# Mutating a minibinder against MLP-like protein 43

The target is MLP-like protein 43 from the legume family, Fabaceae; the sequence shown may be one domain of it.

Target sequence: MARLQKVETNVHTKVSGEKFYDVFCNRTHLIANIFPEKIHSVEIHKGEWGTEGSIISWNYLHEGKTCECTEVVEGIERENNKVNFKVIEGDLLEHYKSFKFTLHVTPKEKGSIVHWVVQYEKQNDDIPDPYGMLQLVVEESQKIDAYLTKD

Starting 84-residue minibinder: MVLKTLERDGITAVIEQRSDDYAAVRFVDDDEEELEIFLITGGPLVDTLRDAVEHLEENPDPEDPLRPAALEMLKEAYGAEAAR

Structure prediction before any mutation:
Amino acid sequence: MARLQKVETNVHTKVSGEKFYDVFCNRTHLIANIFPEKIHSVEIHKGEWGTEGSIISWNYLHEGKTCECTEVVEGIERENNKVNFKVIEGDLLEHYKSFKFTLHVTPKEKGSIVHWVVQYEKQNDDIPDPYGMLQLVVEESQKIDAYLTKD
Amino acid sequence: MVLKTLERDGITAVIEQRSDDYAAVRFVDDDEEELEIFLITGGPLVDTLRDAVEHLEENPDPEDPLRPAALEMLKEAYGAEAAR
Repeated sequence: MARLQKVETNVHTKVSGEKFYDVFCNRTHLIANIFPEKIHSVEIHKGEWGTEGSIISWNYLHEGKTCECTEVVEGIERENNKVNFKVIEGDLLEHYKSFKFTLHVTPKEKGSIVHWVVQYEKQNDDIPDPYGMLQLVVEESQKIDAYLTKD
Repeated sequence: MVLKTLERDGITAVIEQRSDDYAAVRFVDDDEEELEIFLITGGPLVDTLRDAVEHLEENPDPEDPLRPAALEMLKEAYGAEAAR
């Protein structure tokens, strides 16, 4: 009944993959300054920014509602521009038994390809796939790209 | 709204417009019931097919036999749609 599923997408950026990855992995708090319309705050609860096992929380606008999400940062591979954010508390867990964002940034001769994966288990079959949450990280990625390239 | 359903050799792909901004491509192998979903820019079918092909070309997975088969199916559908 509960099965692990995923939805994914690519975002093409003008900024280098290394600079893009640095924001999400090491300086995640900047996202609230970069995209304040939907990301109201990003705060650290345990550990330090950019460290394995750190715990961060987000306050964000989703479908007209203020939401909260607490994640453990895991799977950091700086040499491969990878990091995961595993949800451990918040509004998402009212509908999903598990929920994880996976980020992998592939450098290109100009810019980068940002690959987002959301892995999740639904509480029941009536729960929709989380297309909206994937679109939120796409918007974040686009705002970060614009910020870092000053477009 | 479902824009297209493709079936070939035990693989089903459904292209669904989710909003003006994006579409979802969903596919499964009949034998395994595995569901893979990716999002692309929404729009006319020919453009969504092109973007779906691009996504699979950018995200190869040699351990997932659905991806090469899905890519070939989508390329064929794109070629047919572009020729209309």

The target's site includes a strand running through Glu8 and His12, neighbouring strand residues Ile113 and His115, and a helix carrying Tyr131, Leu134, Gln135 and Val138.

All structures and binding changes here are computed, and none is confirmed by measurement. Every mutation is in the binder. Each mutant is built from and compared with the working design, the best so far, and is dropped unless it improves on it.

## 1. Arg67 to Lys

Arg67, in the second helix, forms a salt bridge with target Glu8, near target Lys6. Should this be considered a gain-of-binding mutant?

Prediction: No, it loses binding. Lysine keeps the bridge, so the contacts offer no clear explanation.

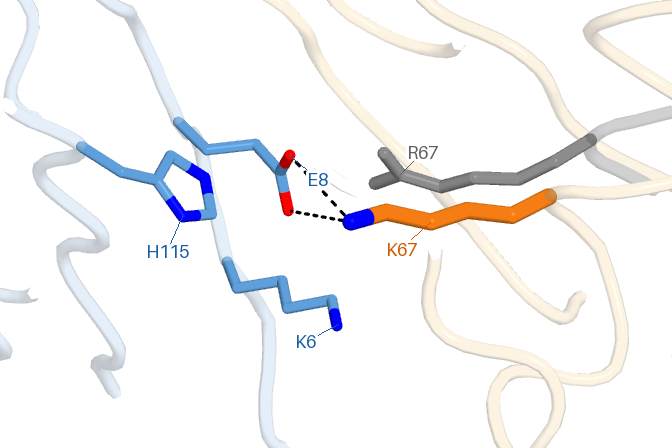
Arg67 to Lys beside target Lys6, Glu8 and His115, with the old side chain gray, the new one orange and target residues blue. Each close-up shows one of several predicted models, with close polar atoms joined by dashes; the text follows the consensus of the predictions, so the two can differ.

## 2. Phe38 to Leu, Glu58 to Asn, Asn59 to Ser

Phe38 rests against target Glu8. Glu58 hydrogen-bonds to target Asn10 and His12, and Asn59 to Asn10. How is binding affected?

Prediction: Very negatively. The binder shifts, Leu38 pairs with the target strand, and positions 58 and 59 lose those hydrogen bonds, which may contribute.

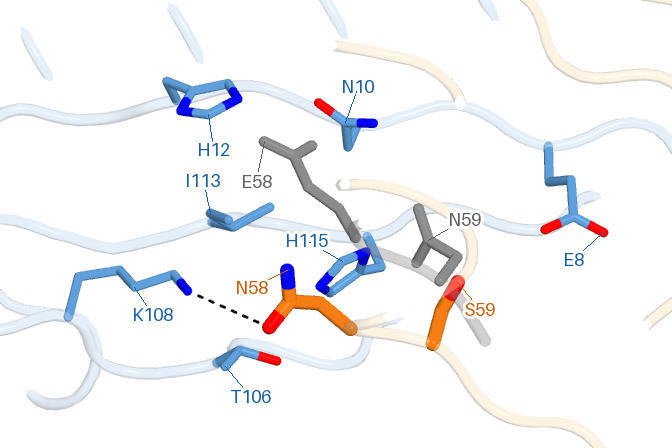
Glu58 to Asn and Asn59 to Ser near target Asn10, His12 and His115.

## 3. Ala24 to Val, Leu39 to Phe, Arg67 to Leu

Ala24 and Leu39 contact target Tyr131, Leu39 also pairs with the target strand, and Arg67 bridges to target Glu8. Which way would binding move?

Prediction: Sharply downward, most likely. No reliable complex emerges. Crowding and the missing charge are both plausible causes.

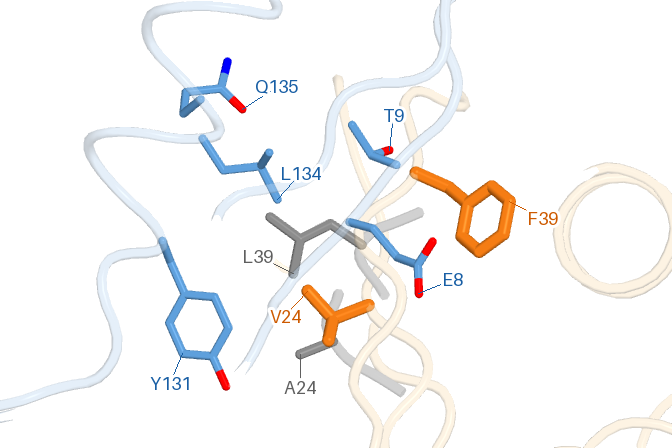
Leu39 to Phe and Ala24 to Val near target Tyr131, Leu134 and Gln135.

## 4. Arg26 to Asn

Arg26, in the third strand, has no lasting target contact. Does this mutant gain binding?

Prediction: Yes, and it becomes the working design. Asn26 makes no lasting contact either, but the binder shifts: Glu36 and Phe38 replace Ile37 and Leu39 in backbone pairing with target Glu8. The benefit is presumably indirect, through this new alignment.

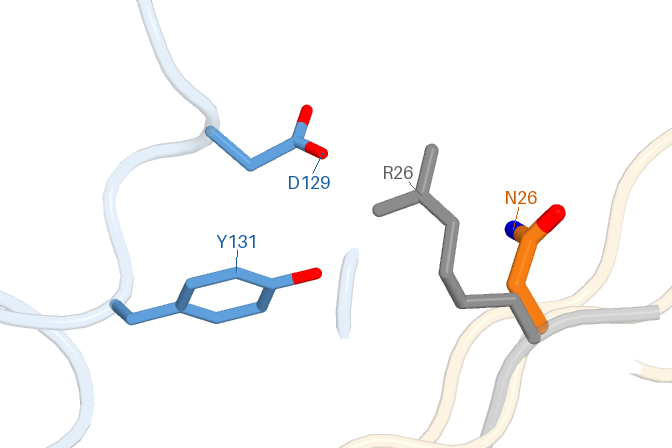
Arg26 to Asn near target Asp129 and Tyr131.

## 5. Leu39 to Asn, Glu54 to Thr

Leu39 now lacks steady target contact, and Glu54 only grazes target His12. What happens to binding?

Prediction: It suffers badly, with no dependable pose. Lost contacts explain little; Leu39 may support the binder's own fold.

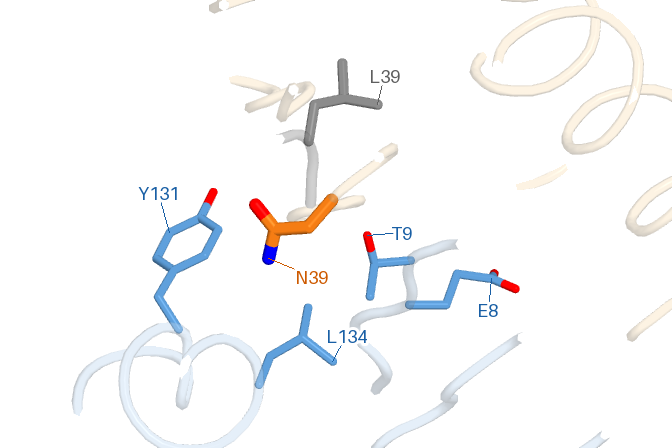
Leu39 to Asn near target Glu8, Thr9, Tyr131 and Leu134.

## 6. Arg18 to Gly, Leu39 to Asp

Arg18, in the second strand, lies against target Tyr131, while Leu39 stays off the target. Where would this pair take binding?

Prediction: Probably far downward. The binder docks differently, and neither new residue holds a contact. Glycine and aspartate both suit strands poorly, so the sheet may be weakened.

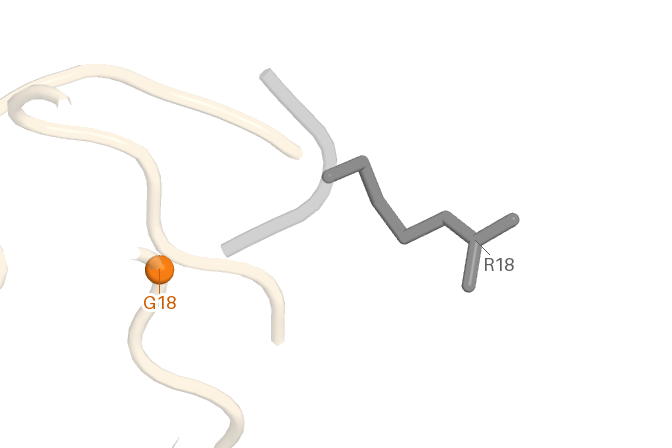
Arg18 to Gly, with the old binder laid onto the new pose and no target residue close enough to draw.

## 7. Tyr22 to Gln, Ile37 to Tyr, Phe38 to His

Tyr22 brushes target Gln135, and Ile37 target Val7 and Glu8. Phe38 nestles among target Thr9, Tyr131, Leu134 and Gln135. Is this a gain-of-binding mutant?

Prediction: No, it loses heavily, and no convincing pose is found. Polar histidine may suit that largely hydrophobic patch poorly, though any of the three could be responsible.

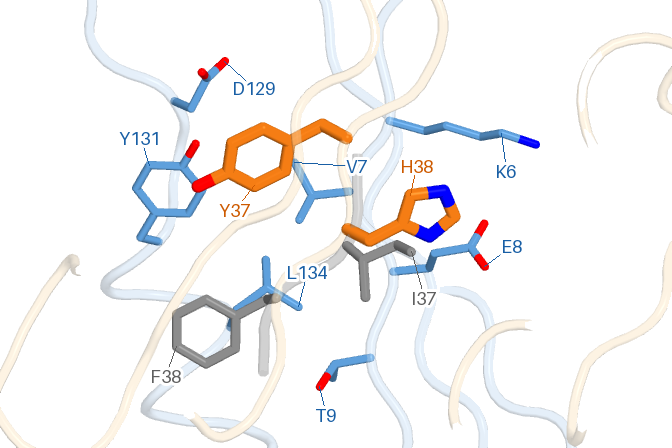
Phe38 to His and Ile37 to Tyr, laid onto the earlier pose, near target Glu8, Tyr131 and Leu134.

## 8. Phe38 to Ala

Phe38, in the fourth strand, bonds through its backbone to target Glu8 and Thr9, while its ring meets the target helix. How does binding respond?

Prediction: Very negatively. Alanine keeps the backbone bonds and the Tyr131 contact but loses Leu134 and Gln135. Strand pairing apparently needs hydrophobic bulk alongside it.

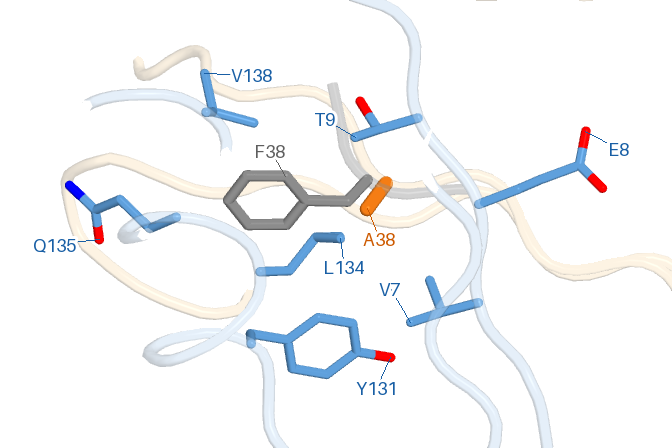
Phe38 to Ala near target Thr9, Tyr131, Leu134 and Gln135.

## 9. His55 to Asp

His55, in the first helix, hydrogen-bonds to target Glu8 and leans on Thr9. If the working design acquires aspartate, which way does binding go?

Prediction: Steeply downward, most likely, leaving no trustworthy pose. A negative charge in place of a hydrogen-bond donor probably repels Glu8.

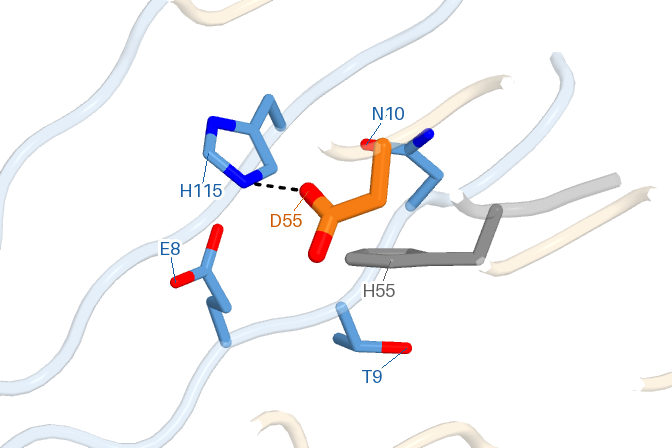
His55 to Asp near target Glu8, Thr9 and Asn10.

## 10. Arg18 to Glu, Glu33 to Asp, Leu39 to Ala

Of these, only Arg18 steadily contacts the target, at Tyr131. Should this count as a gain of binding?

Prediction: No, it is a large loss. Glu18 still meets Tyr131, so the contacts do not account for it. Removing Leu39 is again a suspect, though never tested alone.

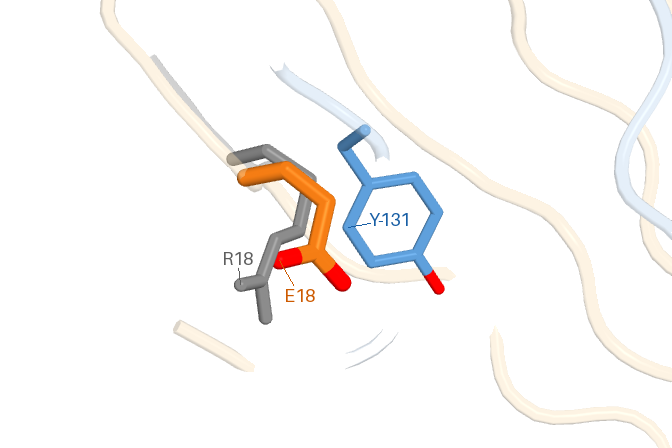
Arg18 to Glu beside target Tyr131.

## 11. Ile40 to Val, Pro44 to Asp

Ile40, in the fourth strand, touches target Val138; Pro44 sits in a loop without target contact. How is binding affected?

Prediction: Positively, and both mutations join the working design. Val40 keeps the hydrophobic contact and Asp44 adds none, leaving the source of the gain unclear.

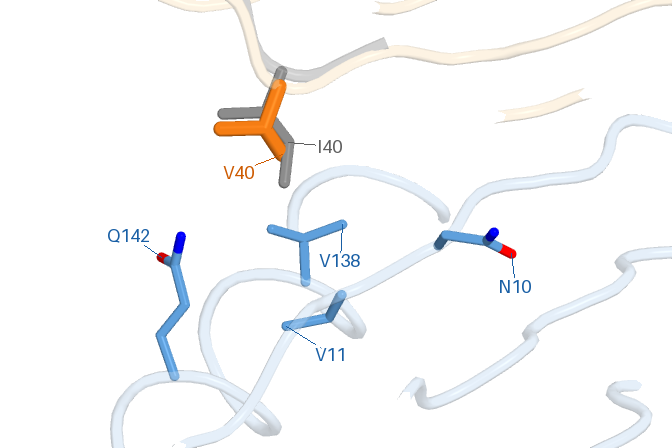
Ile40 to Val near target Val138 and Gln142.

## 12. Glu58 to Leu

Glu58, in the first helix, hydrogen-bonds to target Asn10 and His12 and rests on Ile113. In which direction would leucine move binding?

Prediction: Probably far downward, with no reliable docking. Leucine's side chain cannot hydrogen-bond, which this mostly polar patch seems to require.

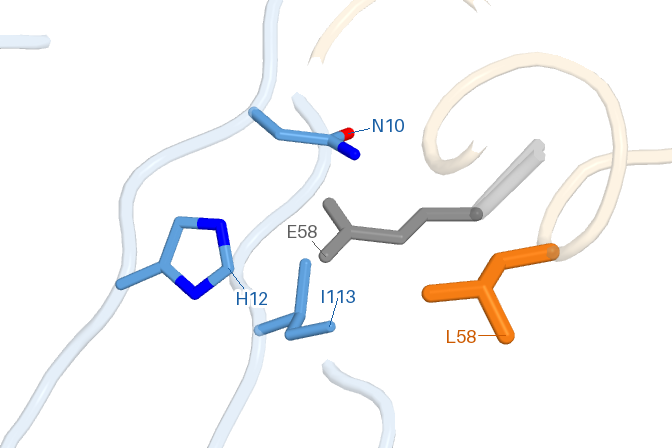
Glu58 to Leu near target Asn10, His12 and Ile113.

## 13. Phe38 to Ile, Glu58 to Thr

Phe38 reaches along the target helix from Tyr131 to Val138, and Glu58 bonds to target Asn10 and His12. Does this mutant gain binding?

Prediction: No, binding is about neutral, so the working design stands. Ile38 retains Tyr131 and Leu134. Thr58 bonds to target Thr106 and His115, while binder Glu54 picks up target His12 and Lys108. These new polar contacts may offset those lost.

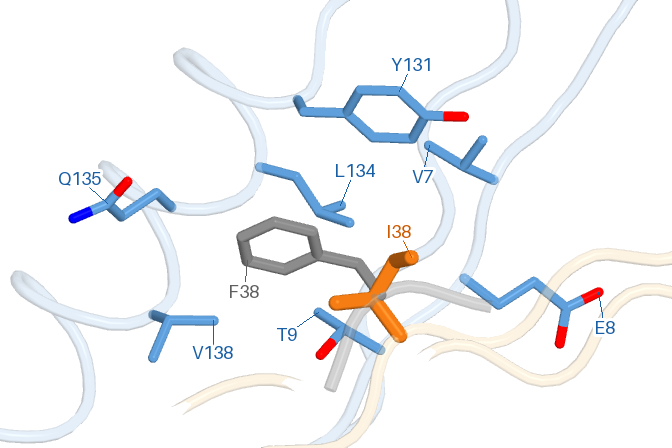
Phe38 to Ile near target Tyr131, Leu134 and Val138.

## 14. Ile37 to Asn, Glu54 to Thr, Arg67 to Ser

Ile37 and Glu54 only skim the target strand, whereas Arg67 bridges to target Glu8. What does this do to binding?

Prediction: It weakens it greatly. The binder shifts, the salt bridge disappears, and binder Glu36 loses its backbone pairing with Glu8. Either loss could matter.

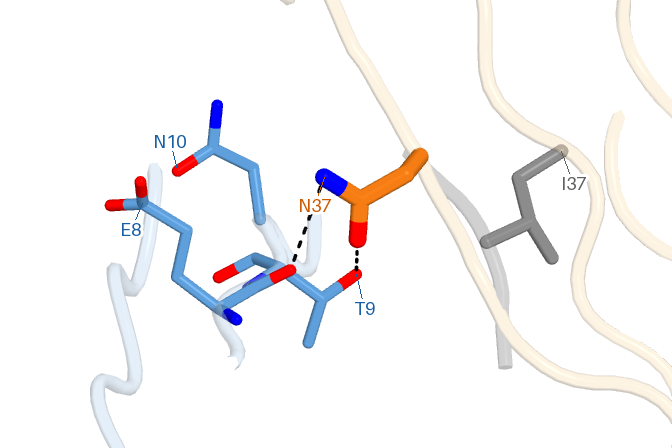
Ile37 to Asn near target Glu8, Thr9 and Asn10, with the old binder laid onto the new pose.

## 15. Tyr22 to Phe, Glu36 to Lys, Pro68 to Val

Tyr22 contacts target Gln135. Glu36 hydrogen-bonds to target Tyr131 but lies near the like-charged Asp129. Pro68 has no steady contact. Which way would binding move?

Prediction: Upward, most likely, and all three enter the working design. Lys36 forms a salt bridge with Asp129 despite nearby target Lys122, Phe22 adds target Val138, and binder Asn26 now bonds to Tyr131. Turning repulsion into attraction may help, though the credit cannot be divided.

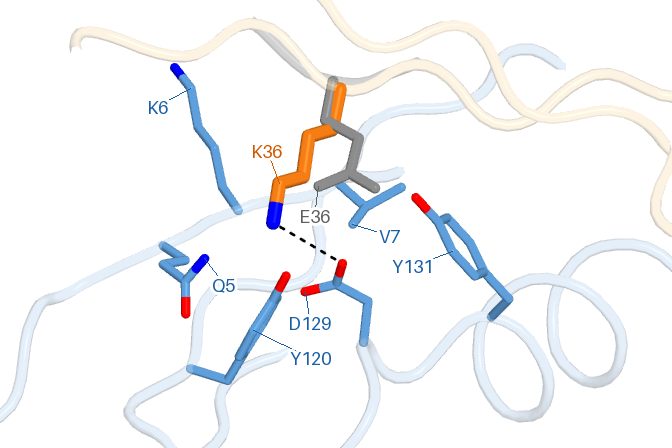
Glu36 to Lys near target Val7, Asp129 and Tyr131.

## 16. Lys36 to Tyr

Lys36 touches target Val7, pairs with the Glu8 backbone and bridges to Asp129. Is tyrosine a gain-of-binding mutation?

Prediction: No, it loses substantially. Tyr36 keeps the pairing but offers Asp129 only a hydrogen bond. The binder's Asn26 loses target Tyr131 and its Phe38 loses Val138, suggesting that the bulky ring disturbs its neighbours.

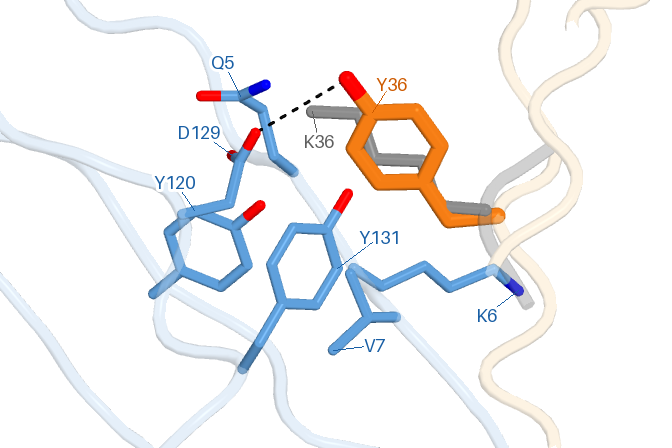
Lys36 to Tyr near target Val7, Asp129 and Tyr131.

## 17. Lys36 to Gly

Lys36 links the fourth strand to target Val7, Glu8 and Asp129. How does binding fare with glycine?

Prediction: Very poorly, with no credible pose. Glycine removes the side-chain contacts and probably loosens the pairing strand.

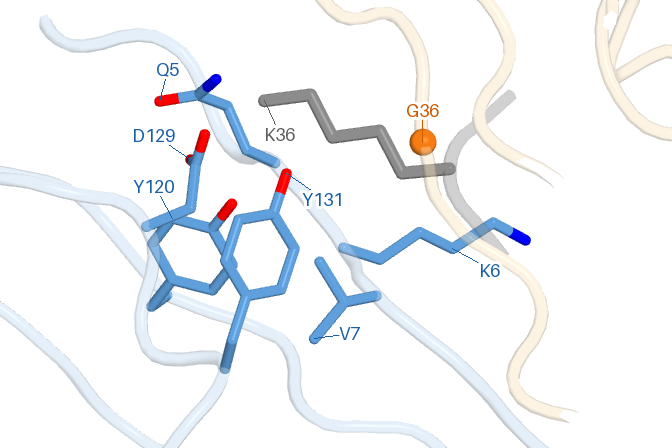
Lys36 to Gly near target Val7 and Asp129.

## 18. Arg18 to Ile, Asn26 to Val, Lys36 to Asn

Arg18 lies against target Tyr131, Asn26 hydrogen-bonds to it, and Lys36 bridges to target Asp129. Where would binding go?

Prediction: Probably nowhere, so the working design stays. Ile18 keeps the Tyr131 contact, Val26 only grazes that residue, and Asn36 takes over hydrogen bonding to it. The salt bridge appears dispensable in this combination.

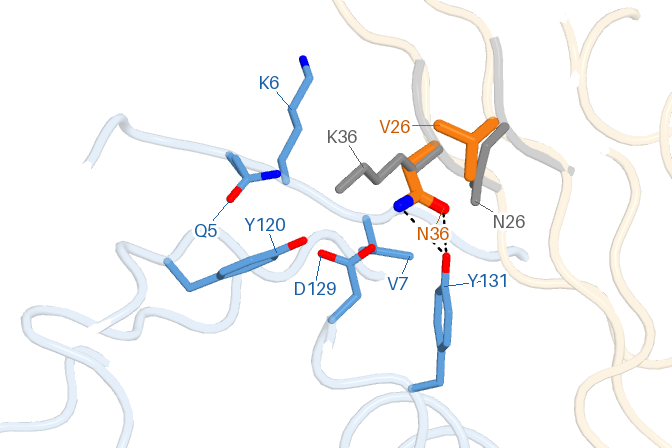
Lys36 to Asn and Asn26 to Val near target Val7, Asp129 and Tyr131.

## What does this target want from a binder?

The best design is mutant 15, which carries Tyr22 to Phe, Arg26 to Asn, Glu36 to Lys, Ile40 to Val, Pro44 to Asp and Pro68 to Val. It is predicted to bind far better than the start, with a confidently modelled interface.

Final sequence: MVLKTLERDGITAVIEQRSDDFAAVNFVDDDEEELKIFLVTGGDLVDTLRDAVEHLEENPDPEDPLRVAALEMLKEAYGAEAAR

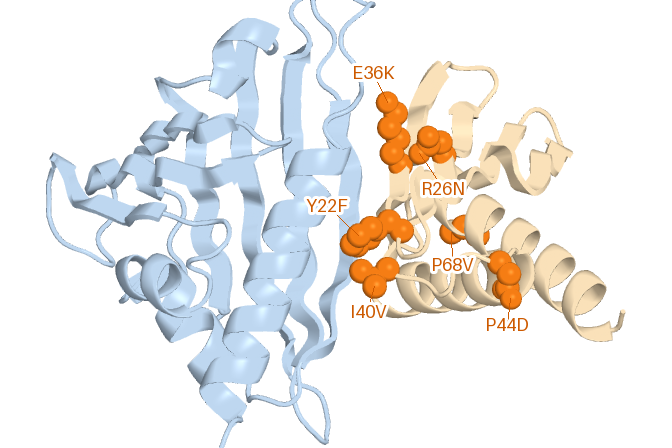
The final complex, with the target pale blue, the binder pale orange and side chains that differ from the start as orange spheres.

The predictions favor a binder strand that pairs with target Glu8 through positions 36 and 38. Position 38 needs a sizeable hydrophobic side chain against target Tyr131 and Leu134: phenylalanine, or isoleucine when accompanied by Thr58. Binder Phe22 and Val40 extend that packing to target Val138. Position 36 suits lysine facing target Asp129, or asparagine alongside Ile18 and Val26.

On the polar side, the predictions favor binder His55 and Arg67 around target Glu8, and a hydrogen-bonding residue at 58, either glutamate or the threonine paired with Ile38.

They argue against alanine at 38, aspartate at 55, leucine at 58, lysine at 67, and glycine or tyrosine at 36. Binder Leu39 also seems worth keeping despite its lack of steady target contact: every mutant replacing it is predicted to bind far worse, although each carries other mutations too.